User: The target is a bacterial rhodanese-related sulfurtransferase.

Target sequence: MNIQKLSEWYLKQCDGDWEHSFGVKIDTLDNPGWSVSIDLKETDLESLIFETIDIERDAANWVFCKVEECRFQGACGPQNIDELLAIFIAWSDSC

Starting nanobody: QLQLVETGGGLVKPGGSLRLSCVVSGFTLNPLEMAWVRQAPGKELEWVSSILSISGYTYYEDSVKGRFTISTDNAKNTLYLQMSSLKPEDTAVYYCARVAPSGRGMDYWGQGTQVTVSS

Folding the sequences together gives this model.
């Protein structure tokens, strides 16, 4: 499950300082769906290029991801949270 | 020039298997979503399966779930459709297609490969 991989990535950023200013937010949307916001500042991903992903397969099956203002910003349908996390993890591993 | 070239179609008996390939040139599969779409004689185009290369997530039309498997080989820039337990109603021309990068729908198509399932 990609939530465990996200937890591992998060732990790697925790140096006693970063986690006091930055982090990960996961929330529900009234679409319905999920949003994910991941701070990239002072991480290896801060300057890494991310091509925006905007895929709508149907009203309940979609993913949207961009990087803006040193933040990975994603949203997805109600059943797509693991896929959204997989996109982030694959991108973070491409360094 | 963008190209999608399907191969692997043919005549097969019910219960048989085929693997379709789609060799892509002019663009890379990652981070794009790719699809297989089919058209049976006298019918409209029907979406069959999709894969988003960066996530590895796959999606299937209900009638092919458990029988068809979509995959990619990014090093070969190739999309596959492994078909098993084929039925006469799977008879169609099969196209690979690229899902438009910034929206819904498909912007590039192959010329198609014929699959015929018949006794």
């Amino acid at each position: 499950m990609n939530i465990q991989k996200l937890s591992e990535w998060y732990l790697k950023q925790c140096d006693g300082d970063w986690e006091h200013s930055f982090g990960v937010k996961i929330d529900t949307l009234d679409n319905p769906g999920w949003s994910v916001s991941i701070d990239l500042k002072e991480t290896d991903l801060e300057s890494l290029i991310f091509e925006t992903i905007d895929i709508e397969r149907d009203a309940a099956n979609w993913v949207f991801c961009k990087v803006e203002e040193c933040r990975f910003q994603g949203a997805c349908g109600p059943q797509n949270i693991d896929e959204l996390l997989a996109i982030f993890i694959a991108w973070s591993d491409s360094c | 020039q963008l190209q999608l070239v399907e191969t692997g179609g043919g005549l097969v008996k019910p219960g048989g298997s085929l693997r379709l390939s789609c060799v892509v040139s002019g663009f890379t599969l990652n981070p794009l979503e790719m699809a297989w779409v089919r058209q049976a004689p006298g019918k409209e185009l029907e979406w069959v399966s999709s894969i988003l290369s960066i996530s590895g997530y796959t999606y299937y039309e209900d009638s092919v779930k458990g029988r068809f498997t979509i995959s990619t080989d990014n090093a070969k820039n190739t999309l596959y459709l492994q078909m098993s337990s084929l039925k006469p109603e799977d008879t169609a021309v099969y196209y690979c297609a690229r899902v438009a990068p910034s929206g819904r729908g498909m912007d590039y198509w192959g010329q198609g490969t014929q699959v015929t399932v018949s006794s």

All structures and binding effects here are computed rather than measured.

What's the verdict on P101S, in CDR3, where the proline only grazes target D54?

Model: Neutral. Predicted binding is essentially unchanged. The serine also just brushes D54, apparently adding nothing, so the starting design remains the baseline.

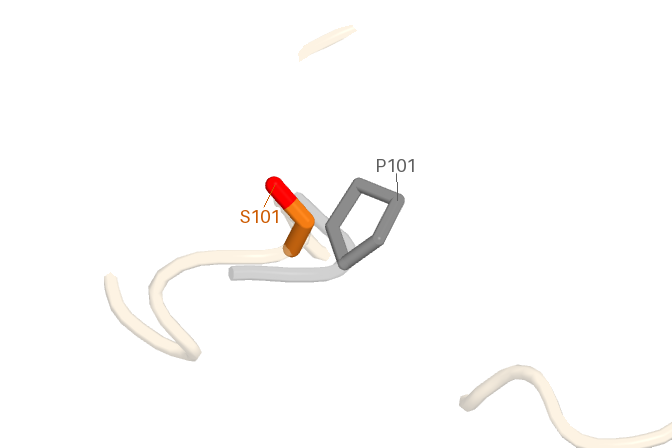
P101S is shown with the old side chain gray and the new one orange; target residues, blue in close-ups, are too distant to appear here. Each close-up shows one of several predicted models, with close polar atoms joined by dashes; the text goes by what most predictions agree on, which may be fewer bonds.

User: In CDR2, S55 hydrogen-bonds to target E83. Is S55A better, worse, or the same as the baseline?

Model: Worse, by prediction, and no reliable pose emerges. Alanine lacks the hydroxyl, so losing that hydrogen bond is the likely cost.

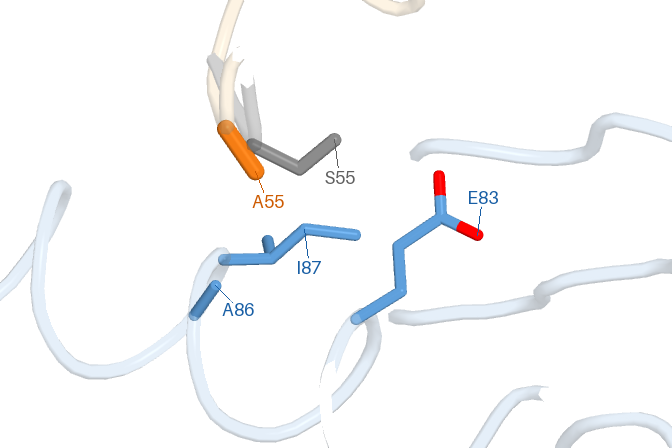
S55A is laid onto the baseline pose beside target E83, A86 and I87.

User: Does the nanobody bind better with S55H, which offers target E83 a different partner?

Model: No, it is predicted to bind far worse, with no dependable pose. Histidine can form hydrogen bonds, but its ring is probably too bulky for the space serine occupies against the target helix.

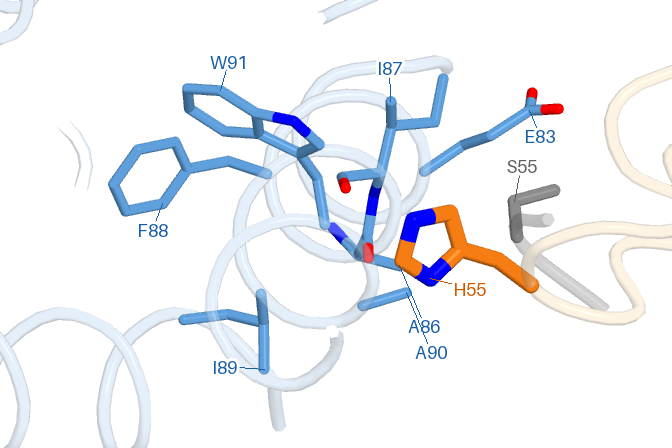
S55H is laid onto the baseline pose near target E83, A86, I87 and A90.

User: R104 in CDR3 forms a salt bridge with target E56. What's the verdict on R104V?

Model: Unfavourable, with weaker predicted binding. The pose is uncertain, but a short, uncharged valine cannot pair with glutamate, which may explain the drop.

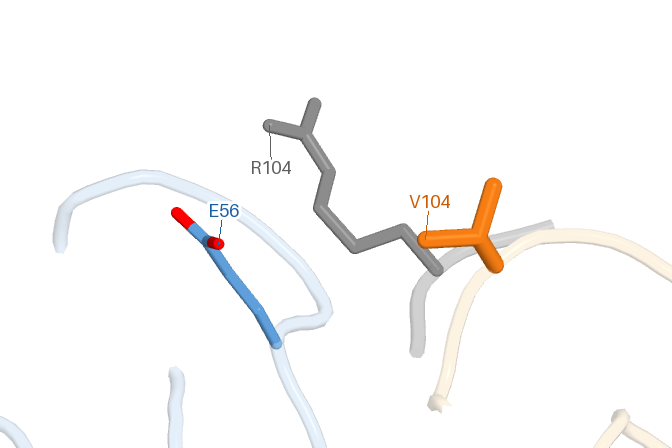
R104V is shown with target E56.

User: P31 in CDR1 makes only glancing contact with target E51. How does P31N compare with the baseline?

Model: Better, as modelled. N31 hydrogen-bonds to the backbone of target E51 and rests against E51 and I53. Its amide supplies a donor that proline lacks, which probably helps. Elsewhere, binder S55 gains contact with target I87, while binder Y59 loses its hydrogen bond to target N80 and its packing against E83. This design becomes the baseline.

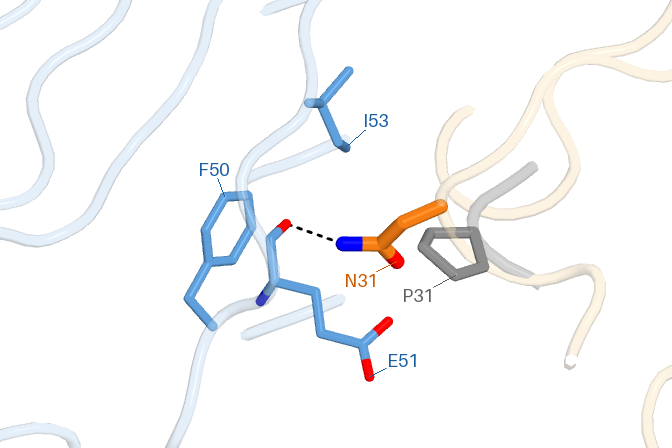
P31N is shown with target F50, E51 and I53.

User: Y59 in CDR2 hydrogen-bonds to target R57 and E83 and lies against that arginine. Is binding better with Y59K?

Model: No, the prediction is far worse, and the nanobody cannot be placed with confidence. Lysine removes the ring and hydroxyl and would put a positive charge near target R57; both effects plausibly hurt.

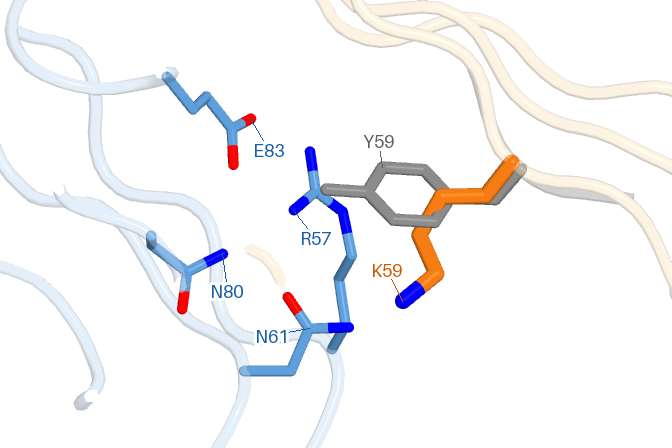
Y59K is shown with target R57, N61, N80 and E83.

User: With N31 in place, binder P101 still only grazes target D54. What's the verdict on P101S now?

Model: Favourable: predicted binding improves. S101 itself hardly touches D54, but its neighbour S102 gains two hydrogen bonds to that target residue, one of them backbone to backbone. Removing proline may let CDR3 settle against the target strand, though the contacts don't explain why this happens only after P31N. The baseline now carries P31N+P101S.

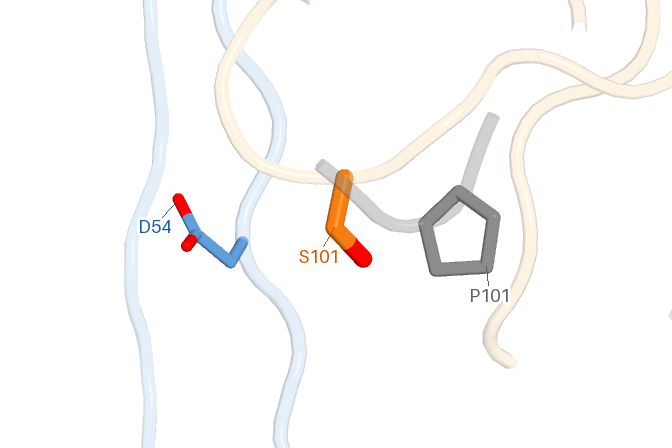
P101S is shown with target D54.

User: L52 in CDR2 sits against target I87. Is L52V better, worse, or the same?

Model: Far worse in the prediction, with no trustworthy pose. Valine is still hydrophobic but is shorter and branches nearer the backbone, so it may fail to reach I87.

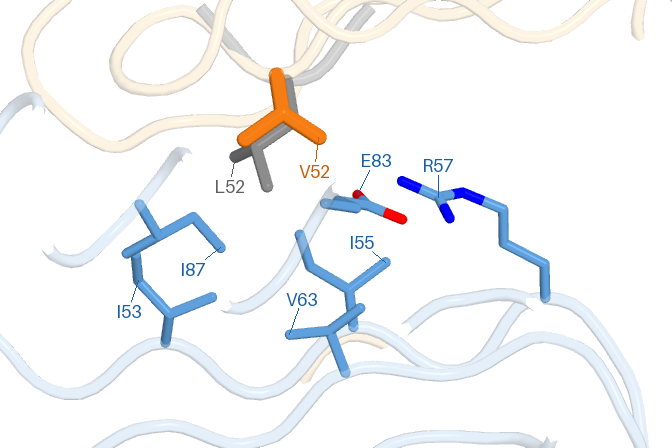
L52V is shown among target I53, I55, R57, V63, E83 and I87.

User: I54 in CDR2 also leans on target I87. Does I54L improve binding?

Model: No, computed binding is far worse, and the pose is unresolved. The two side chains are the same size, which suggests that isoleucine's branching matters here.

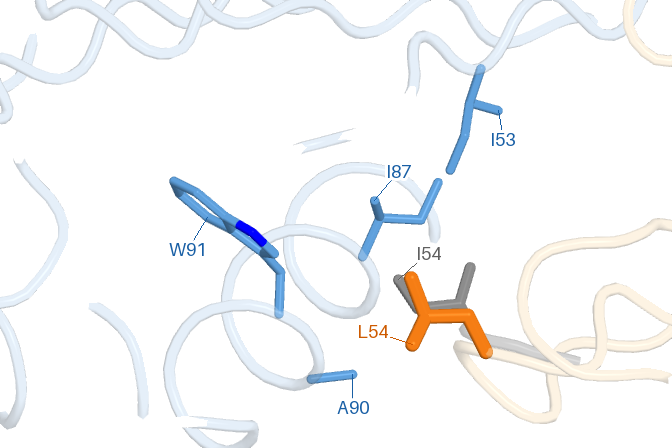
I54L is shown with target I53, I87, A90 and W91.

User: S102 in CDR3 has those two hydrogen bonds to target D54. What's the verdict on S102G?

Model: Favourable: binding is expected to improve. G102 keeps only the backbone-to-backbone bond, so the contacts alone don't explain the gain. Glycine may let the loop adopt that geometry with less strain. The baseline becomes P31N+P101S+S102G.

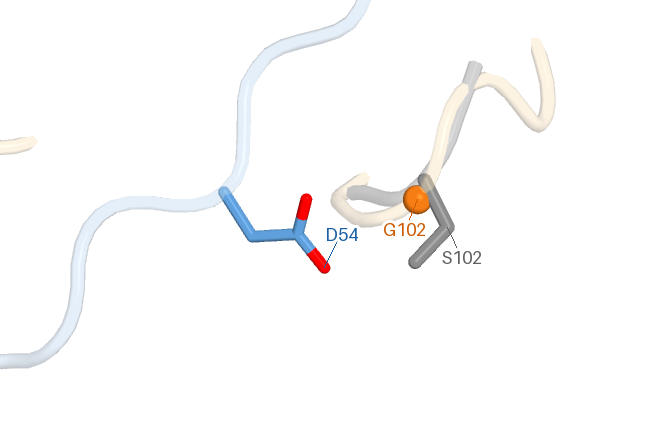
S102G is shown with target D54.

User: Binder I54 still touches target I87. Is I54L better, worse, or the same against this baseline?

Model: Worse, according to the prediction. This time the leucine has a defined position, against target A90 instead of I87. Trading a large hydrophobic partner for a small one probably gives a poorer fit, and I54 stays.

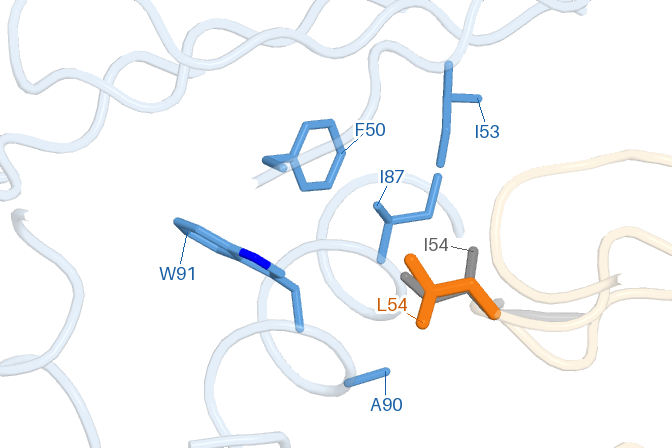
I54L is shown with target F50, I53, I87, A90 and W91.

User: Binder S101 scarcely contacts target D54. Does the nanobody bind better with S101R?

Model: No, modelled binding is worse. The arginine lies against D54 without forming a salt bridge, so it may pay for confining a long, charged side chain while getting little back.

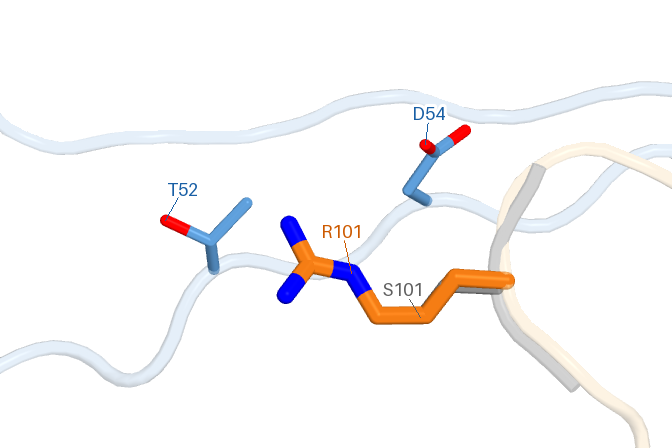
S101R is shown with target T52 and D54.

User: Y57 in CDR2 hydrogen-bonds to target D82 and packs against D82 and E83. What's the verdict on Y57N?

Model: Unfavourable, with far weaker predicted binding. N57 keeps only the contact with E83, and binder S55 loses its contact with target I87. Asparagine seems too short to reach D82 or cover the helix as the ring does.

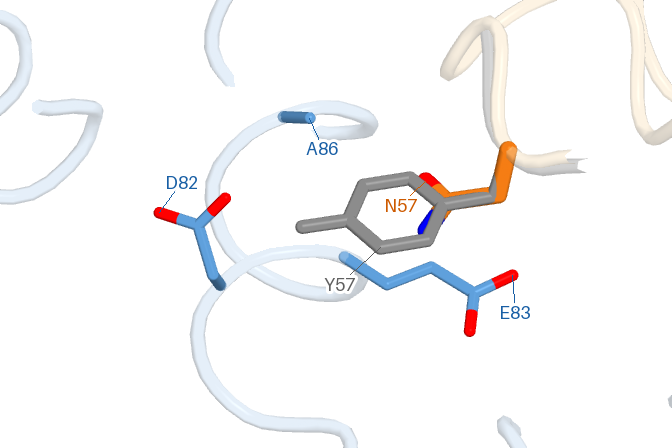
Y57N is shown with target D82, E83 and A86.

User: And Y57R, replacing the same tyrosine beside target D82 and E83: better, worse, or the same?

Model: Far worse, as computed. The nanobody takes a different pose, in which its new arginine forms salt bridges with target D54 and E56 and touches W62. Those pairs apparently cannot make up for leaving the original arrangement.

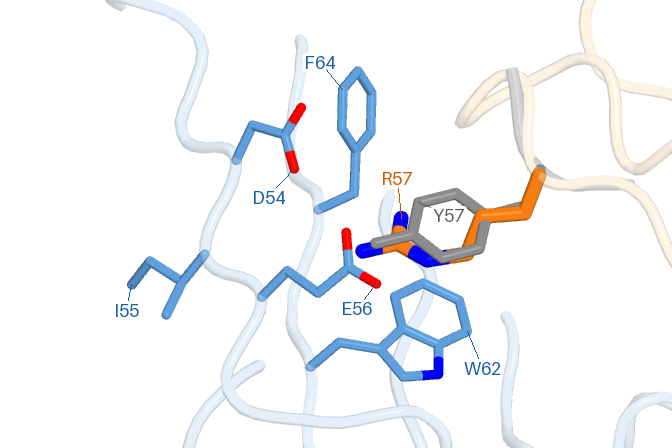
Y57R is shown with the baseline binder laid onto the new pose, near target D54, I55, E56, W62 and F64.

User: E33 in CDR1 contacts target I55 and R57, forming a salt bridge with the latter. Is binding better with E33W?

Model: No, it is predicted to be far worse, and no convincing pose appears. Tryptophan removes the charge pair and probably crowds the site too.

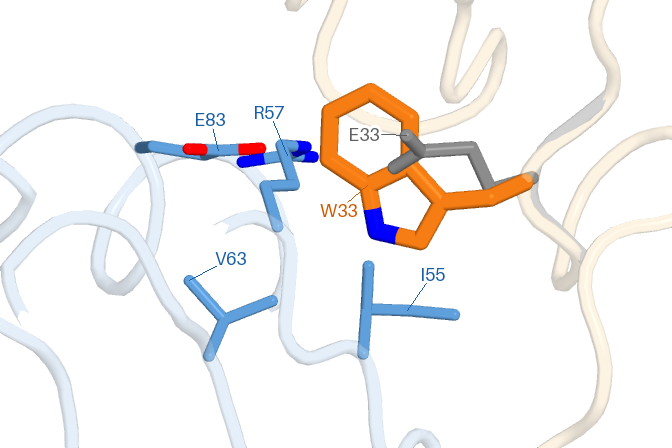
E33W is laid onto the baseline pose beside target I55, R57, V63 and E83.

User: What's the verdict on S101T, at the CDR3 serine that just brushes target D54?

Model: Neutral. Predicted binding is about the same. T101 hydrogen-bonds to the backbone of D54, while binder R104 gains a salt bridge with target E56 and packing against E56 and D58. These polar contacts may only repay the cost of displacing water. The baseline keeps S101.

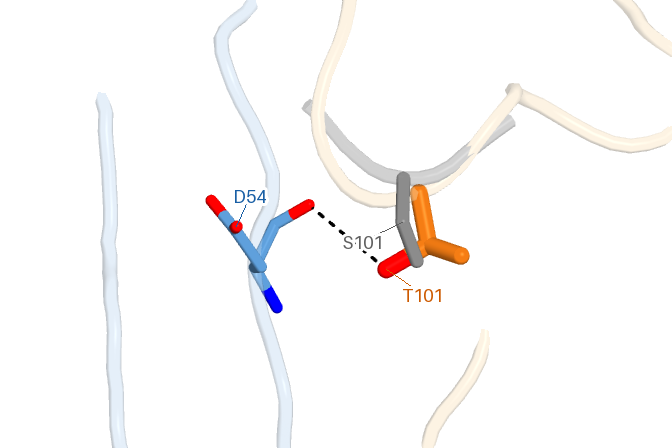
S101T is shown with target D54.

User: Which design comes out best overall?

Model: P31N+P101S+S102G, which is predicted to bind far better than the start and has a confidently modelled interface.

Its sequence: QLQLVETGGGLVKPGGSLRLSCVVSGFTLNNLEMAWVRQAPGKELEWVSSILSISGYTYYEDSVKGRFTISTDNAKNTLYLQMSSLKPEDTAVYYCARVASGGRGMDYWGQGTQVTVSS

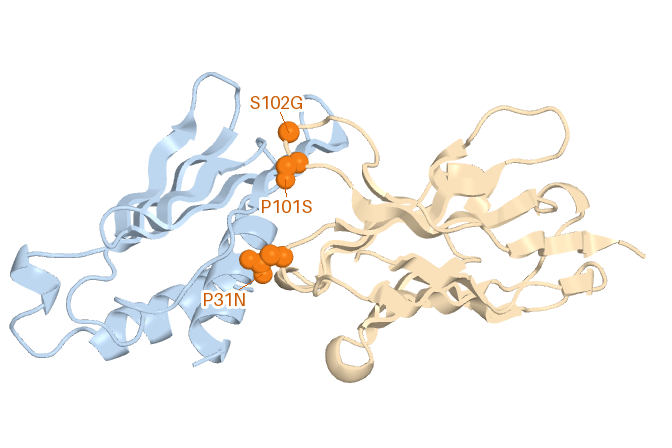
The whole final complex shows the target in pale blue and the nanobody in pale orange, with P31N+P101S+S102G as orange spheres.

User: What does this target want from a binder?

Model: The predictions favour a CDR2 fitted closely to the target helix. Binder L52 and I54 supply hydrophobic side chains of the right shape for target I87, and S55 offers a small hydroxyl-bearing one to target E83. Two tyrosines combine packing with hydrogen bonds: binder Y57 bonds to target D82, and binder Y59 to target R57 and E83.

In CDR1, they favour an acidic E33 opposite target R57, and N31 as a hydrogen-bond partner for the backbone of target E51. In CDR3, they favour serine or threonine at 101 and glycine at 102, whose backbone pairs with target D54. Arginine is preferred to valine at binder position 104 in the starting design, although its salt bridge is absent from the final interface.

The changes to avoid, on these predictions, are shortening or rebranching the CDR2 hydrophobic residues, removing the hydroxyl or adding bulk at 55, putting a large aromatic at 33, and giving up either tyrosine. Although the site is rich in acidic residues, added positive charge at binder positions 57, 59 or 101 is expected to weaken binding.